Q: The target is a nuclease family protein from Alphaproteobacteria, possibly a single domain of it: MTFLFIFFAAQLSCSPSVTDGDTIRCGEERIRLLGIDAPEMGGKCRPGRVCVAGDPKASKANLVRLMKVGPYKIERVGTDRYGRTLALVTAGGVDVGCAQLKAGQAVYVAKWDKGGRVRKACGL

The starting binder is a nanobody: QVQLQESGGGLVQPGGSLRLSCAASGSTSSIIFMGWYRQPPGKQREWVATIWDSGIISYADSVKGRFAISRDNAKNTVYLQMNDLKPEDTAVYYCNAYLVSGDSWGQGTQVTVSS

Where do they meet?

A: The site includes the target's helical residues Asn62, Arg65, Leu66, Cys98, Ala99, Lys102, Ala103 and Ala121, plus loops at Val69 to Pro71 and Gly92 to Asp95. The nanobody engages it with all three CDR loops and part of its framework. Numbering runs sequentially along each chain, without an antibody scheme. All structures and binding effects here are computed predictions, not measurements.

Q: What does F33Y do, in the binder's CDR1?

A: It underperforms the starting design in silico. Phe33 rests against the target's Leu66 and Val94, whereas Tyr33 keeps only Val94. The added hydroxyl probably suits this greasy patch poorly.

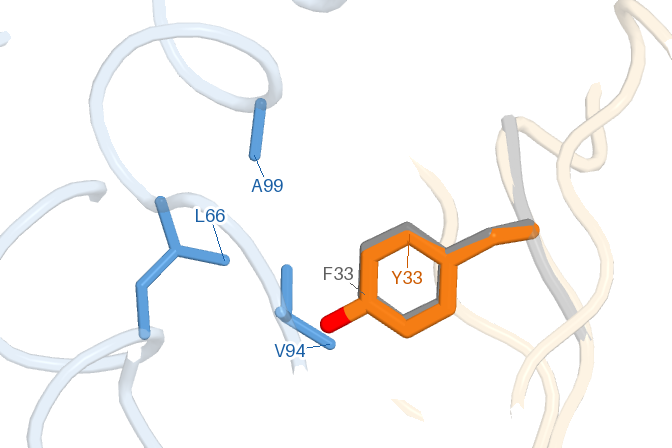
F33Y near the target's Leu66, Val94 and Ala99, with the old side chain gray, the new one orange and target residues blue. The close-ups each come from a single predicted structure, whose polar contacts are dashed; a bond that most other predictions lack is treated as absent in the text.

Q: And T50V, in CDR2?

A: This mutant is superior by the score and becomes the best design so far. Thr50 only grazes the target's Gly92, Gly93 and Val94. Val50 packs against Val94, and the binder's framework Trp47 gains contact with the target's Pro71. Valine has threonine's shape with a methyl in place of the hydroxyl, which likely suits a nonpolar neighbor.

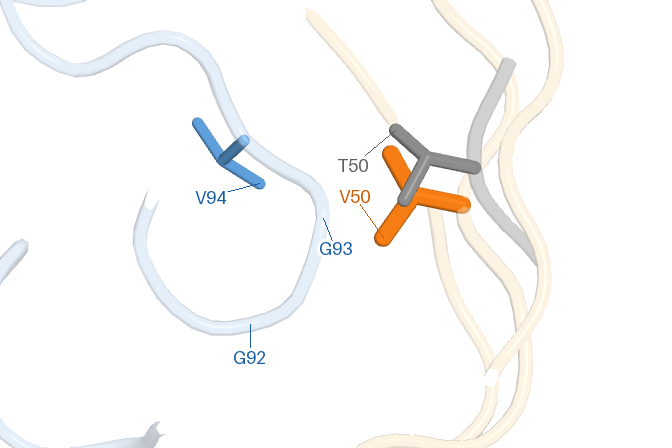
T50V beside the target's Gly92, Gly93 and Val94.

Q: With Val50 in place, how does S58R fare?

A: It is inferior by the score. Ser58 in CDR2 hydrogen-bonds to the backbone of the target's Gly93, while Arg58 merely brushes that residue. A long, flexible side chain seems unable to reproduce such a close-range bond.

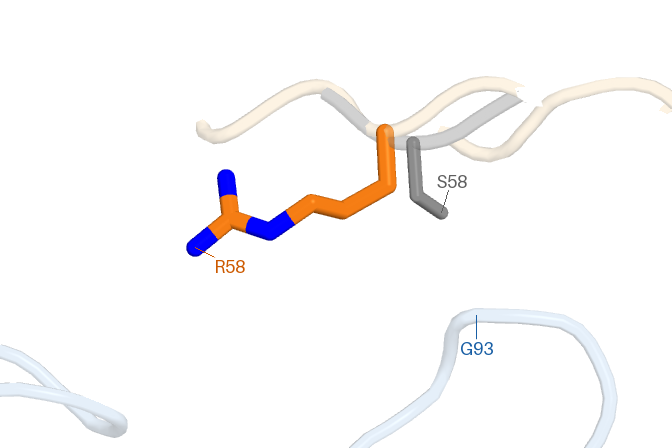
S58R next to the target's Gly93.

Q: What about V50Y?

A: It underperforms by a wide margin in silico. Tyr50 keeps valine's contact with the target's Val94 and adds Gly93, so the contacts alone don't explain the drop. The ring may be too bulky to sit comfortably against this loop.

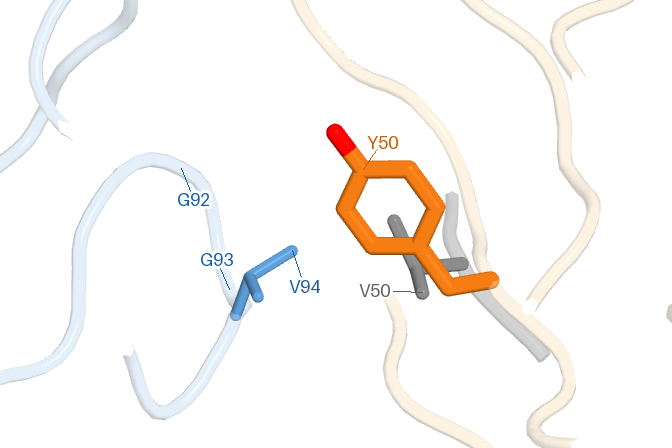
V50Y with the target's Gly92, Gly93 and Val94.

Q: How does V100Y turn out, in CDR3?

A: The mutant is far inferior by the score. Val100 lies against the target's Ala103, but with tyrosine the complex has no reliable predicted arrangement, so new contacts cannot be read. A rigid ring may fit badly beside that helix.

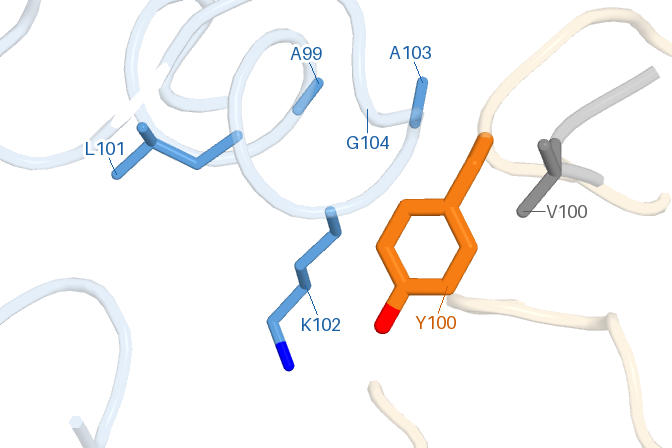
V100Y overlaid on the earlier pose, near the target's Ala99, Lys102 and Ala103.

Q: What happens with Y98F, also in CDR3?

A: It is about level with the best design so far and is not kept. Tyr98 hydrogen-bonds to the target's Asn62 and leans on Arg65 and Leu66. Phe98 loses the bond but retains the packing, suggesting that the ring matters more than the hydroxyl.

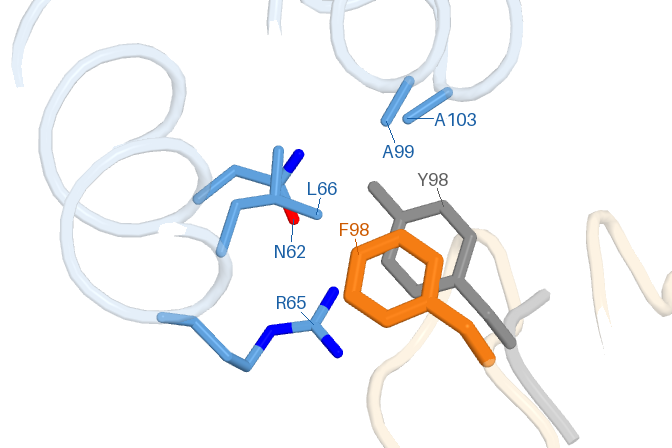
Y98F facing the target's Asn62, Arg65 and Leu66.

Q: And Y98R together with V100A?

A: The pair heavily underperforms in silico. No trustworthy pose emerges to replace the contacts of Tyr98 with the target's Asn62, Arg65 and Leu66, or of Val100 with Ala103. Arginine could repel Arg65 and alanine offers less surface, but the effects cannot be separated.

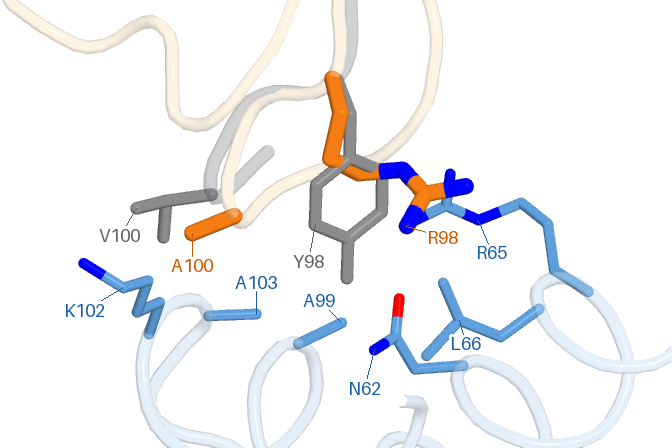
Y98R and V100A superimposed on the earlier pose, by the target's Asn62, Arg65, Leu66 and Ala103.

Q: What comes of Y98W with D103S?

A: The score is essentially unchanged, and neither mutation is carried forward. Trp98 gives up the hydrogen bond but spreads across the target's Asn62, Arg65, Leu66, Ala99 and Ala103. In CDR3, Ser103 hardly reaches the target's Arg65, with which Asp103 forms a salt bridge. Broader packing may offset the lost bridge, or neither change may matter much.

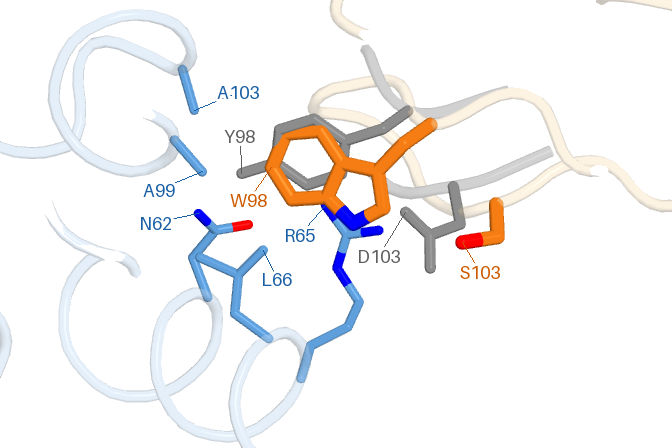
Y98W and D103S with the target's Asn62, Arg65, Leu66, Ala99 and Ala103.

Q: How does I56W compare, back in CDR2?

A: It underperforms in silico. Ile56 only skims the target's Ala121, and Trp56 does little more, brushing Lys120 and Ala121. The contacts give no clear cause, though a large hydrophobic ring may be left with little to cover it.

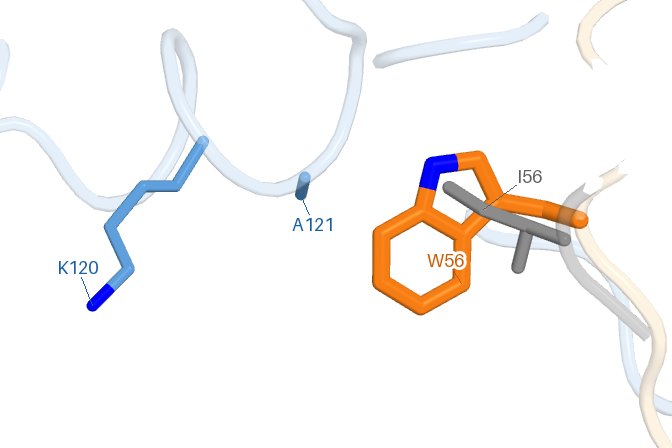
I56W near the target's Lys120 and Ala121.

Q: What about combining S58D and D103Y?

A: By the score, that mutant is much inferior. It replaces both Ser58, which bonds to the target's Gly93 backbone, and Asp103, which pairs with Arg65, and its placement becomes uncertain. Aspartate normally cannot donate a hydrogen bond as serine can, and tyrosine lacks the negative charge, so either could contribute.

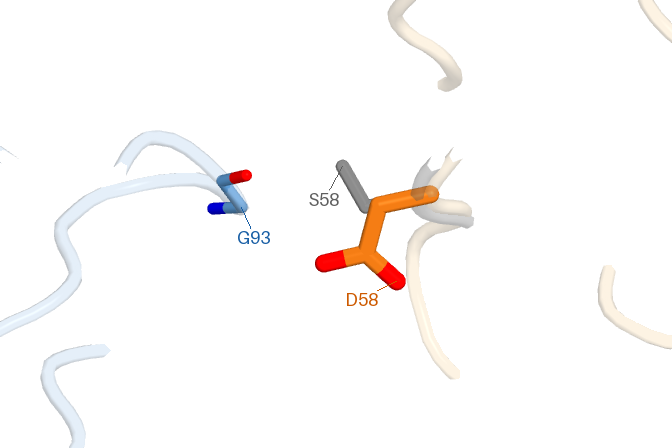
S58D laid onto the earlier pose, beside the target's Gly93.

Q: And Y98K alone?

A: It underperforms severely in silico. Tyr98's hold on the target's Asn62, Arg65 and Leu66 gives way to a complex that cannot be modelled with confidence. This time the loss traces to position 98 alone, plausibly because lysine removes the flat ring and brings positive charge near Arg65.

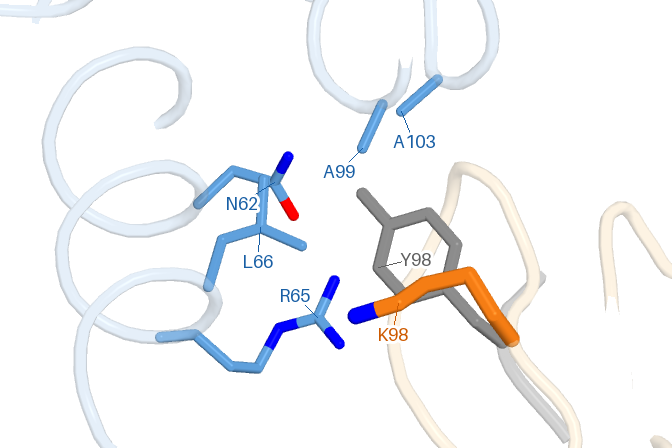
Y98K placed on the earlier pose, facing the target's Asn62, Arg65 and Leu66.

Q: What is the effect of F33L?

A: Leucine is inferior by the score. In the best design so far, Phe33 packs against the target's Val94, and Leu33 does too, so the contacts leave the result unexplained. Taken with F33Y, it suggests that this spot prefers a ring with no polar group.

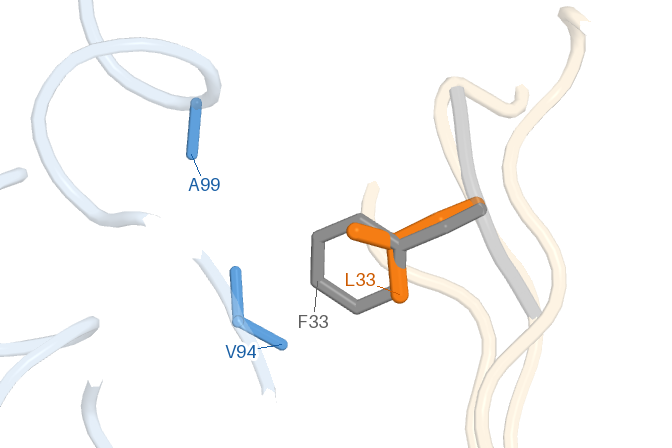
F33L next to the target's Val94 and Ala99.

Q: How do S58L and Y98Q do together?

A: They greatly underperform in silico, and yield no dependable pose. Leucine's side chain cannot make Ser58's bond to the target's Gly93, and glutamine lacks the ring that Tyr98 lays on Arg65 and Leu66. Other replacements at each position are costly alone, so both mutations are suspects.

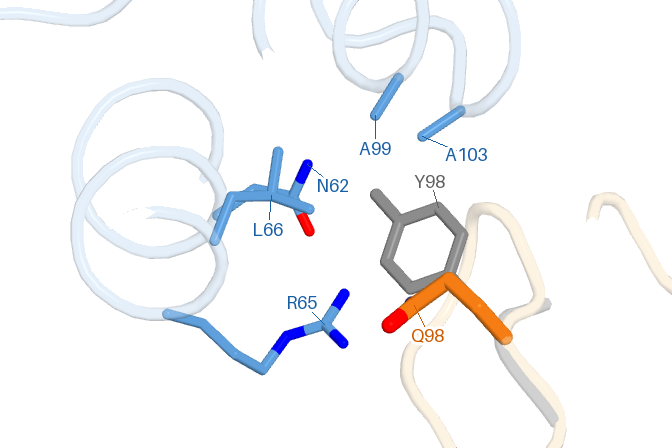
Y98Q overlaid on the earlier pose, near the target's Asn62, Arg65 and Leu66.

Q: What about I32S in CDR1 with W52Y in CDR2?

A: This mutant is markedly inferior by the score. Ile32 contacts the target's Lys102 and Ala103, while Trp52 covers Val94, Cys98, Ala99 and Lys102. With both replaced, the prediction cannot settle on a binding position. Each mutation removes nonpolar surface, a likely cause, though their shares are unknown.

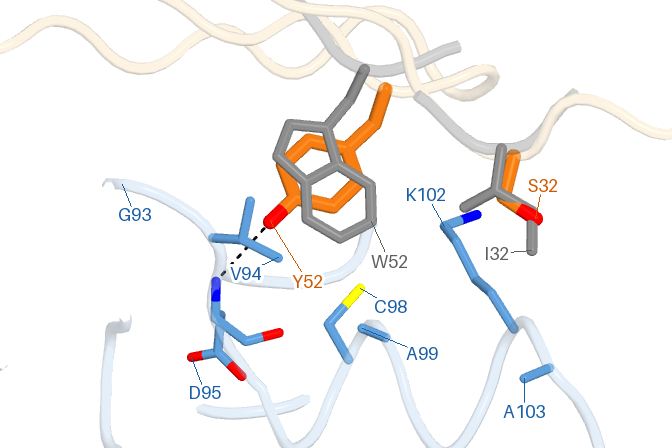
W52Y and I32S with the target's Val94, Cys98, Ala99, Lys102 and Ala103.

Q: And S101G, in CDR3?

A: It outperforms the best design so far in silico and takes its place. Ser101 has no consistent contact with the target, and Gly101 only grazes Arg65, which hardly explains the gain. Glycine allows backbone angles that other residues disfavor, so it may let the loop settle more easily.

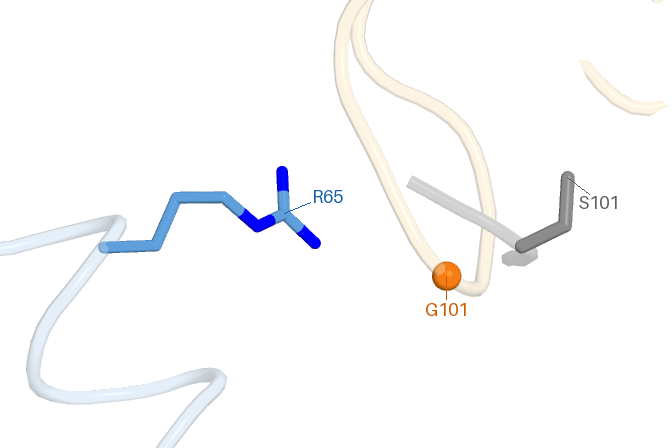
S101G near the target's Arg65.

Q: On top of Val50 and Gly101, what do I56K and Y98F do?

A: Together they are superior by the score, and both join the best design so far. Lys56 just brushes the target's Ala121, where Ile56 brushes Ala121 and Gly123. Phe98 packs against Asn62 and Leu66, dropping tyrosine's hydrogen bond to Asn62 and its packing with Arg65 and Ala99. The salt bridge from the binder's Asp103 to Arg65 also disappears.

These losses don't account for an improvement. Lysine may suit a position that appears fairly exposed, and Y98F alone is neutral in the earlier design. The background now differs, however, so neither mutation can take sole credit.

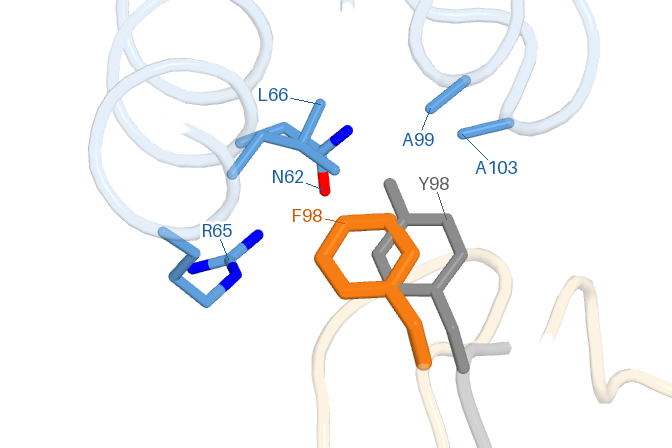
Y98F among the target's Asn62, Arg65, Leu66, Ala99 and Ala103.

Q: What results from V100R with G102N, both in CDR3?

A: The mutant roughly ties in silico and is not adopted. Val100 by now only skims the target's Lys102 and Ala103, whereas Arg100 hydrogen-bonds to the Lys102 backbone and packs against Ala103. Asn102, like glycine before it, scarcely meets the target's Arg65, though the backbone of the binder's Gly101 gains a bond to it. The new bonds may just repay the cost of ordering a flexible side chain and displacing water.

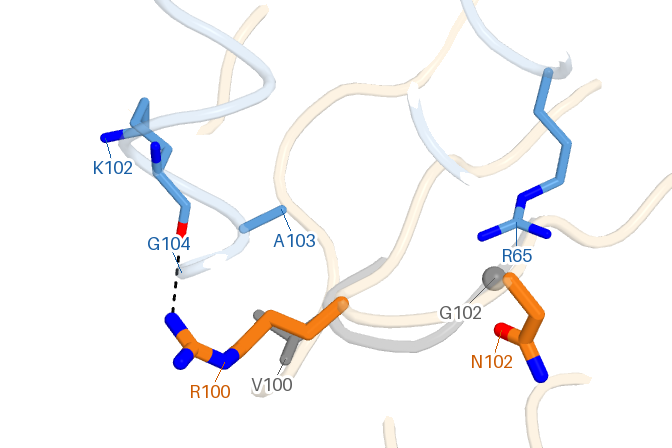
V100R and G102N by the target's Arg65, Lys102 and Ala103.

Q: And V50T, restoring the starting residue?

A: It is inferior by the score, so valine stays. Thr50 keeps the contact with the target's Val94 and adds a hydrogen bond to the Gly92 backbone, but the binder's Ser58 loses its bond to Gly93. The hydroxyl may disturb how this loop is held, and valine comes out ahead in both backgrounds.

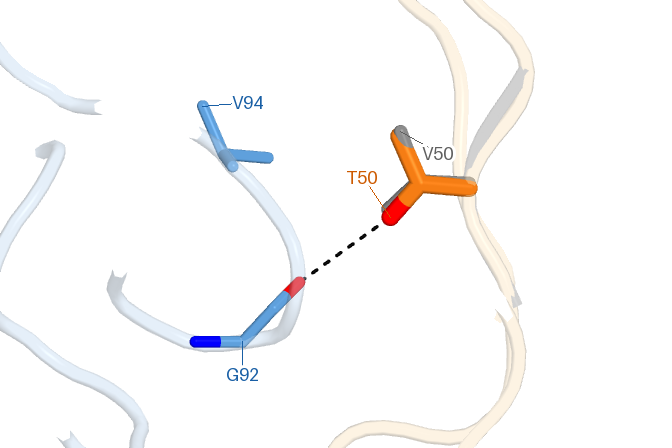
V50T beside the target's Gly92 and Val94.

Q: Which design is best overall?

A: The one carrying T50V, I56K, Y98F and S101G. It far outperforms the starting design in silico, and its interface is predicted with confidence. Its sequence is: QVQLQESGGGLVQPGGSLRLSCAASGSTSSIIFMGWYRQPPGKQREWVAVIWDSGKISYADSVKGRFAISRDNAKNTVYLQMNDLKPEDTAVYYCNAFLVGGDSWGQGTQVTVSS

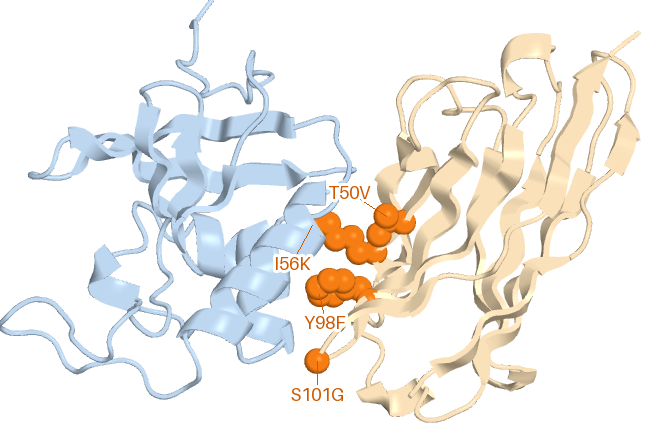
The final complex, with the target pale blue, the binder pale orange and side chains that differ from the start as orange spheres.

Q: What does this target want from a binder?

A: The predictions favor a nonpolar core around the target's Leu66 and Val94, supplied by the binder's Phe33, Val50, Trp52 and Phe98. Position 33 does best with phenylalanine, and position 50 with a small hydrophobic side chain. Position 98 appears to need an aromatic ring, with the hydroxyl optional. Ile32 and Trp52 are worth keeping against the helix bearing the target's Lys102, although they are only tested together.

Around that core, the binder's Ser58 and Trp47 hydrogen-bond to the target's backbone at Gly93 and Gly92, respectively. The binder's Asp53 pairs with the target's Lys102, and its Tyr37 rests on Val69. Of these, only Ser58 is varied, and no replacement tried does as well. Glycine is favored at binder position 101, and lysine at 56 works alongside Phe98.

The predictions disfavor tyrosine at binder positions 33, 50 and 100, tryptophan at 56, arginine at 58 and lysine at 98. Extra polar contacts are no sure gain: the best design does without the salt bridge to the target's Arg65, and added hydrogen bonds can leave predicted binding no better.